# Mutating a minibinder against a TIGR02444 family protein

The target is a TIGR02444 family protein from Alphaproteobacteria.

Target sequence: MPDAGEAFWQFSLKFYDRPGISDLLIGLQDEQSVDVNLVLFLCWCGATGRMPFDEGQLSAAQDSIAVWQTDVTAPLRQIRRQIKGGVANVALEASDPFREEIKRLELASERIAQSVLAEIAPPVRGAGSAADVVTLLQMYFAALNLPDSPLVRAAVERLAGACSLEA

Starting binder: SDADRERQARLERVRREVIELIAEEAGGVTLSPESLAALQAAESGSELYRALYELKQSPLAAGDERARRVIREAMTRVAINVIYPD

Here is the predicted structure of the unmutated complex.
Amino acid sequence: MPDAGEAFWQFSLKFYDRPGISDLLIGLQDEQSVDVNLVLFLCWCGATGRMPFDEGQLSAAQDSIAVWQTDVTAPLRQIRRQIKGGVANVALEASDPFREEIKRLELASERIAQSVLAEIAPPVRGAGSAADVVTLLQMYFAALNLPDSPLVRAAVERLAGACSLEA
Amino acid sequence: SDADRERQARLERVRREVIELIAEEAGGVTLSPESLAALQAAESGSELYRALYELKQSPLAAGDERARRVIREAMTRVAINVIYPD
Repeated sequence: MPDAGEAFWQFSLKFYDRPGISDLLIGLQDEQSVDVNLVLFLCWCGATGRMPFDEGQLSAAQDSIAVWQTDVTAPLRQIRRQIKGGVANVALEASDPFREEIKRLELASERIAQSVLAEIAPPVRGAGSAADVVTLLQMYFAALNLPDSPLVRAAVERLAGACSLEA
Repeated sequence: SDADRERQARLERVRREVIELIAEEAGGVTLSPESLAALQAAESGSELYRALYELKQSPLAAGDERARRVIREAMTRVAINVIYPD
């Protein structure tokens, strides 16, 4: 039986692997400063029946990974993106293997963040639902002061819908 | 589409790579016919990752740290080259 961290990780891989979900998450990250690991965490909590889950628990989750994401994950992601396709005066046969090592470190850093989140996740108390996922995502986006726009609402519905199909 | 064809090509290439890696580095006993069939049946990166995880947790790999390390490497390759290819 996998521990909570492995369960959350495998949920995240399956979720991210769904058509269109990665582009949606990357767009939220890049355009709205959304933390993808927090989105995945809230999707997982809602989908696995870890309710109730309140704003205090959300704040604790955000705080638990904030420094790690800012100081480790985000810089690694930036390097990975910046060197994609080559760097001036550096042969691709040199830079591509280096970029692969950066990708491995970035993935490891995401897994560390997820382990931190999984340790503070509420226990399973019931059946999960798409409605619970919507509630948690709306709470997070409201905490970020994201505009209540058709784009944001559609993102919430797509993410919640993706959880139902996986269940 | 060209994107779907490319994704399938990546899955097929990485599948072959990780099966070879396990066979060469973890030993042939680790790849029972049942485990090999599961790896070959996977239709996505996440399915292939899950099948590798199940192999790592199986009696064939339990208590064999070298085999477990090799399977973890295979899982990482699936994640970075199939699921998160960019």

All structures here were computed, and every statement about binding is a prediction from a modeled interface, not a measurement.

## A9→E + A42→P + L60→A + R72→S

The variant carrying A9→E + A42→P + L60→A + R72→S was predicted to bind better and became the template. These binder positions lay in helix 1 (9), loops (42 and 60) and helix 4 (72). None touched the target steadily before or after, so contacts did not explain the gain, and no single mutation could be credited.

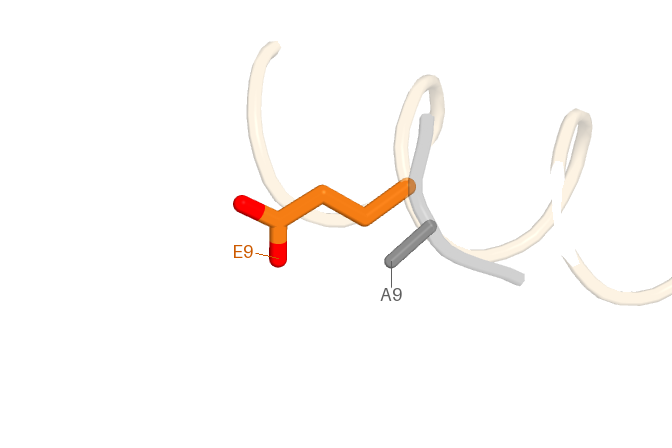
A9→E, with no target residue near enough to draw; close-ups show old side chains in gray, new ones in orange and target residues in blue. Only one of the repeated predictions is pictured each time, with dashes for its possible hydrogen bonds; the text counts only contacts that most of the models share.

## S44→N + S46→K + A79→W + I80→Y

With S44→N + S46→K + A79→W + I80→Y, predicted binding was far worse, and the complex could not be modeled reliably. Binder S44, in a loop, and S46, in helix 3, had hydrogen-bonded to target D17. On helix 4, A79 had grazed target L107, while I80 lay against target E100, K103, R104 and L107. Every replacement was larger, so crowding was a plausible cause.

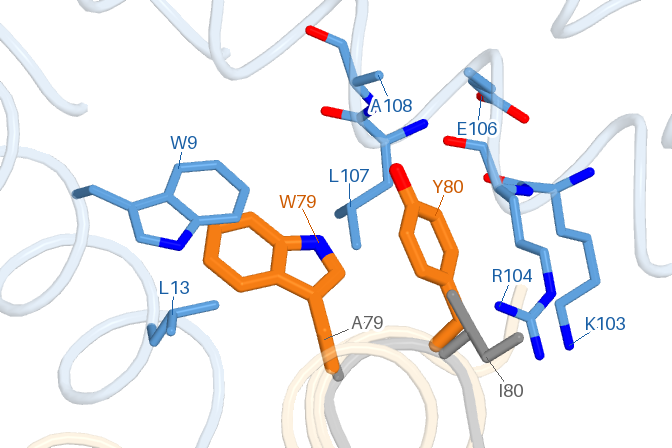
I80→Y and A79→W, overlaid on the template's pose near target L13, K103, R104 and L107.

## Y53→L

Y53→L was predicted to bind worse. The helix 3 tyrosine had rested against target E6 and Q10, which leucine only brushed. The shorter side chain probably could not replace the ring's reach and broad face.

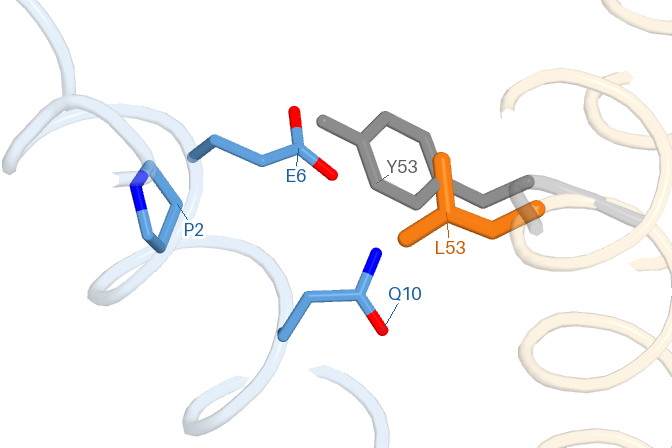
Y53→L beside target P2, E6 and Q10.

## R7→H

R7→H left predicted binding about the same. Neither residue at this helix 1 position made steady contact with the target, and the template kept its arginine.

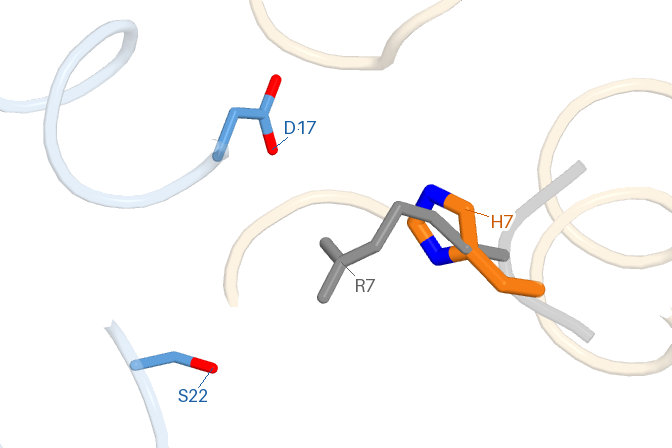
R7→H with target D17 and S22.

## E12→R

The charge reversal E12→R was also predicted to bind about as well as the template, and was not kept. This helix 1 site had no lasting target contact with either charge.

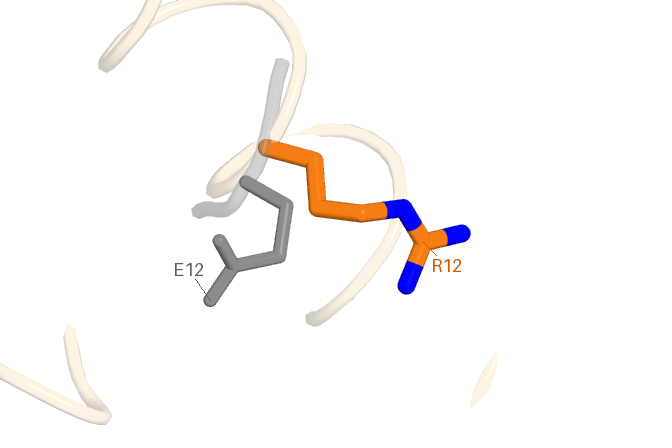
E12→R, with no target residue close enough to show.

## S46→K

On its own, S46→K was predicted to bind far worse, leaving no dependable model of the complex. Serine had nestled against target L13, K14 and D17, hydrogen-bonding to D17 through both side chain and backbone. Lysine might seem a natural partner for aspartate, but it was probably too long for this spot, and its charge may have been repelled by target K14. This mutation alone could account for the result of the earlier combination containing it.

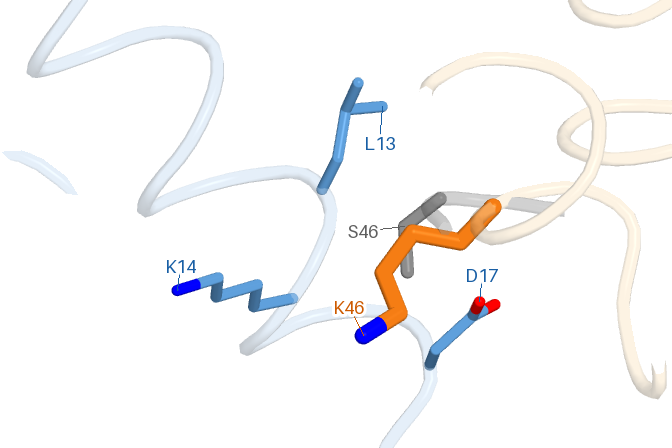
S46→K among target L13, K14 and D17.

## S44→T + E73→G + T76→Q + I80→V

The combination S44→T + E73→G + T76→Q + I80→V was predicted to bind worse. Binder T44 preserved the hydrogen bond to target D17, and Q76 still leaned on target R104. However, G73 gave up the salt bridge to R104, and the smaller V80 no longer reached target E100.

Binder Y84 also left target L13 and formed hydrogen bonds with target E106 and E110. The lost salt bridge and glycine's tendency to loosen helices may have contributed, though neither was isolated.

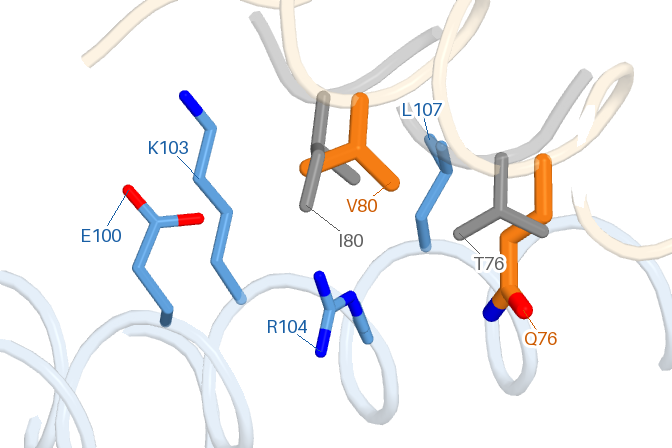
I80→V and T76→Q facing target E100, K103, R104 and L107.

## S46→W + T76→V + I83→V + Y84→E

Predicted binding was far worse for S46→W + T76→V + I83→V + Y84→E, which yielded no trustworthy docking position. In the template, T76 had touched target R104, I83 had touched target L13, and Y84 had covered target L13, Y16 and L107. Tryptophan at 46 may have overfilled the serine's site, as lysine seemed to, but losing the ring at 84 could also have mattered.

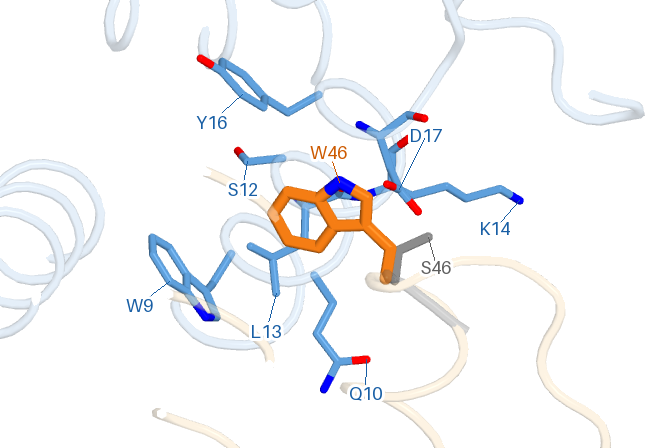
S46→W superimposed on the template's pose, near target L13, K14 and D17.

## Y84→F

Y84→F made little difference to predicted binding. In the binder's terminal loop, phenylalanine sat against the same target residues as tyrosine: L13, Y16 and L107. The hydroxyl thus appeared dispensable in this template, although tyrosine stayed.

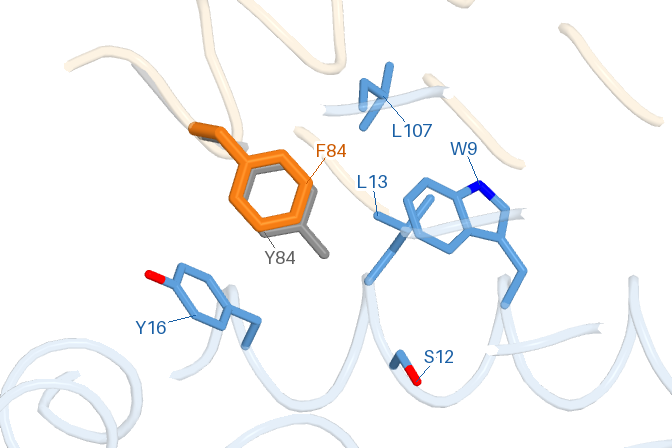
Y84→F against target L13, Y16 and L107.

## I80→P

The I80→P variant was predicted to bind worse. Proline retained only target L107, losing the packing with E100, K103 and R104 and the backbone hydrogen bond to K103. Binder A79 and V82 picked up target L13, while binder Y84 slipped off target L13 and Y16. Proline lacks the amide hydrogen that a helix relies on, so it may have distorted the end of helix 4.

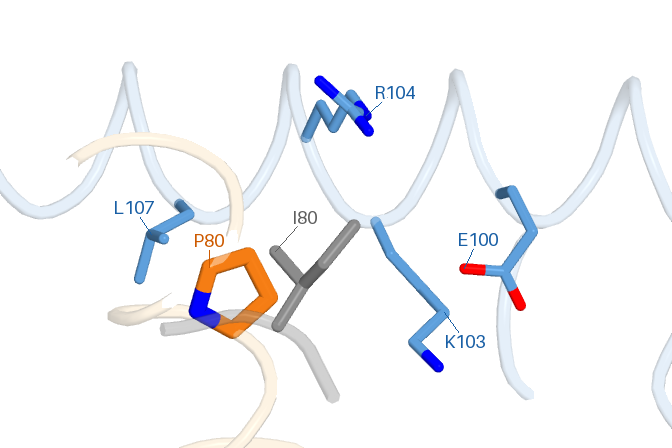
I80→P next to target E100, K103, R104 and L107.

## Y53→I

Y53→I was predicted to bind worse. Isoleucine kept contact with target Q10 but lost E6. Along the same helix, binder S46 came off target L13, and Y49 lost its packing with target W9 and its hydrogen bond to target R111. Together with the leucine result, this suggested that the tyrosine helped seat helix 3 in a way shorter aliphatic side chains could not.

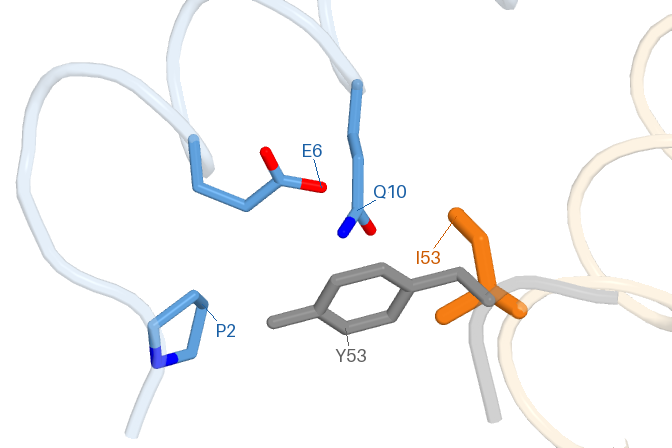
Y53→I near target P2, E6 and Q10.

## R7→Q + E73→L + I80→F + P85→A

Together, R7→Q + E73→L + I80→F + P85→A were predicted to bind far worse. Binder F80 touched the same target residues as isoleucine, and Q7 just skimmed target D17. But L73 could not form the salt bridge to target R104, and A85 lost the backbone hydrogen bond to target K103. Binder T76 also left R104, and binder D86 lost its salt bridge to target K84. The grip of helix 4 and the tail appeared to loosen, though no one mutation could be blamed.

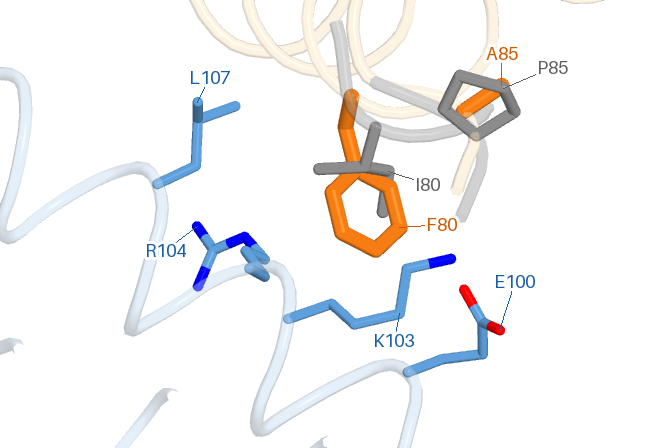
I80→F and P85→A alongside target E100, K103, R104 and L107.

## D86→V

Replacing the binder's last residue, D86→V, gave worse predicted binding. Aspartate had made a salt bridge with target K84 and a backbone hydrogen bond to target R99. Valine instead made a backbone hydrogen bond to K84 and leaned on target K103, while binder I80 and P85 lost their backbone bonds to K103. An acidic side chain probably suited this positively charged patch better.

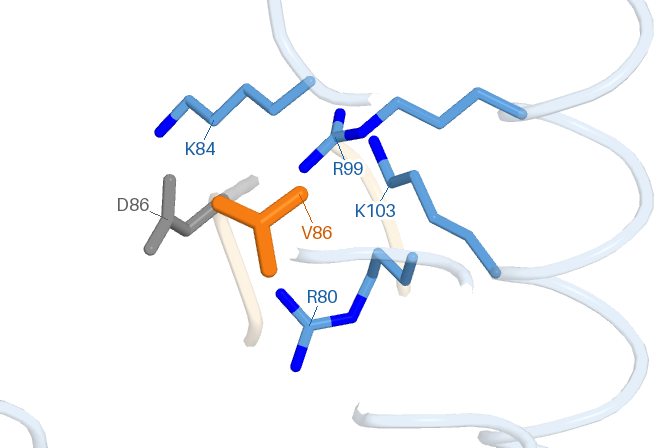
D86→V amid target R80, K84, R99 and K103.

## I83→E

I83→E was predicted to bind better, and this variant became the template. Near the end of helix 4, isoleucine had touched only target L13, whereas glutamate lay against L13, Y16 and L107. It formed no salt bridge, so the gain may have come from its longer side chain and the surrounding rearrangement.

Binder A79 and V82 gained contact with target L13, and Y49 added a hydrogen bond to target E6. In exchange, binder I80 let go of target E100 and L107 and lost its backbone bond to target K103.

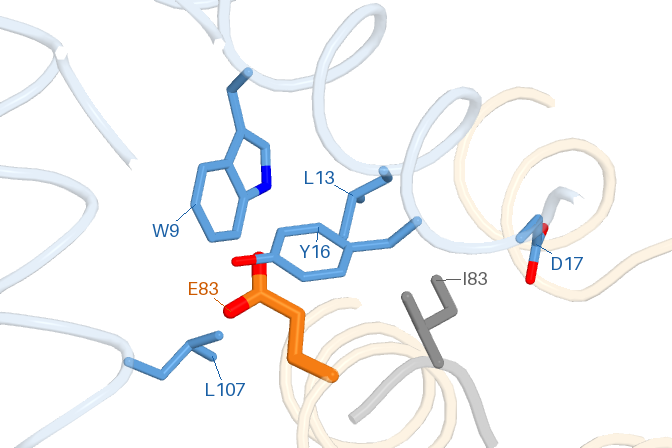
I83→E with target W9, L13, Y16, D17 and L107.

## R50→Y

With R50→Y, predicted binding was essentially unchanged. The helix 3 arginine had sat near the like charge of target K14, and tyrosine traded that for contact with target Q10. The contacts did not explain why this seemingly favorable swap brought no gain. The template kept R50.

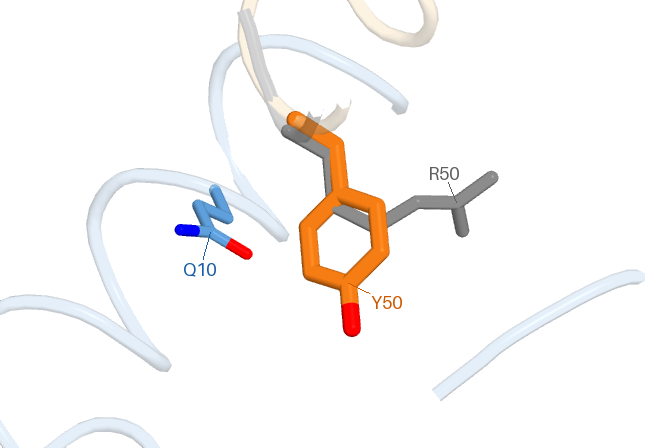
R50→Y beside target Q10.

## Y53→N + V82→K + E83→L + Y84→W

The variant with Y53→N + V82→K + E83→L + Y84→W was predicted to bind far worse, and its placement on the target was uncertain. Binder Y53 had met target P2 and E6, V82 had met target L13 and D17, and E83 had spanned target L13, Y16 and L107. In this template, Y84 had lain against target R80, K103, E106 and L107. Disturbing both contact helices and the tail at once may have been too much, but the individual effects could not be separated.

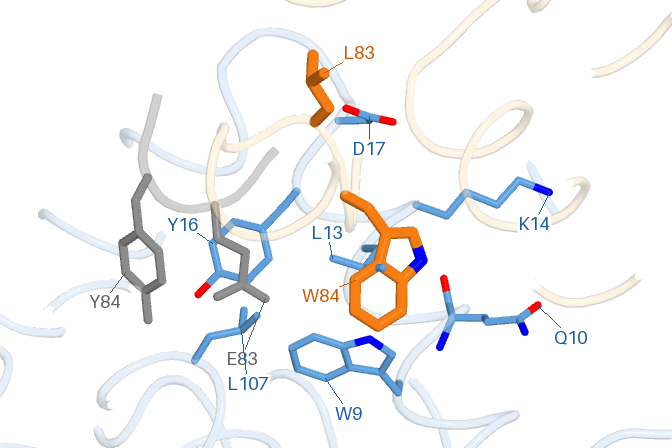
Y84→W and E83→L, placed on the template's pose near target L13, Y16, D17 and L107.

## The final design

The best design carried A9→E + A42→P + L60→A + R72→S + I83→E. It was predicted to bind better than the starting binder, with a confidently modeled interface.

Final binder: SDADRERQERLERVRREVIELIAEEAGGVTLSPESLAALQAPESGSELYRALYELKQSPAAAGDERARRVISEAMTRVAINVEYPD

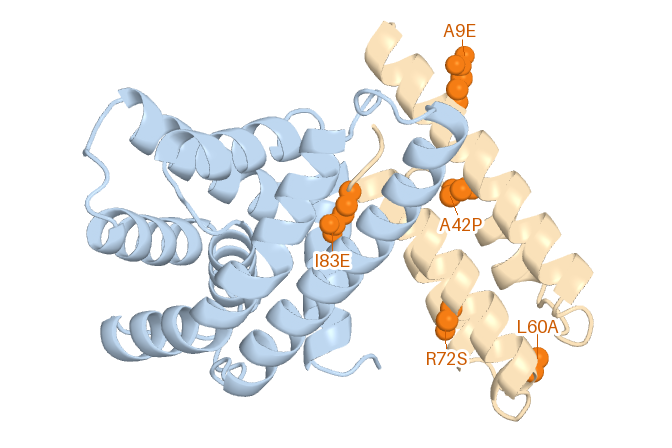
The final complex, with the target in pale blue, the binder in pale orange and side chains that differ from the start as orange spheres.

## What this target wants from a binder

Around the start of binder helix 3, the predictions favored a small hydrogen-bonding residue at 46, with S44, G45 and S46 all engaging target D17. Further along, they favored tyrosine at 53, against target P2 and E6. Binder Y49, never mutated, hydrogen-bonded to target E6, W9 and R111.

On helix 4 and the tail, they favored glutamate over isoleucine at 83, across target L13, Y16 and L107, and aspartate over valine at 86, near the target's basic patch. Either tyrosine or phenylalanine served at 84 when tested before I83→E. Keeping I80 against target K103 and R104, and E73 paired with R104, also looked prudent, although E73 was only changed in combinations.

The predictions argued against long or bulky side chains at binder position 46, leucine or isoleucine at 53, proline at 80, and removing the side-chain charge at 86.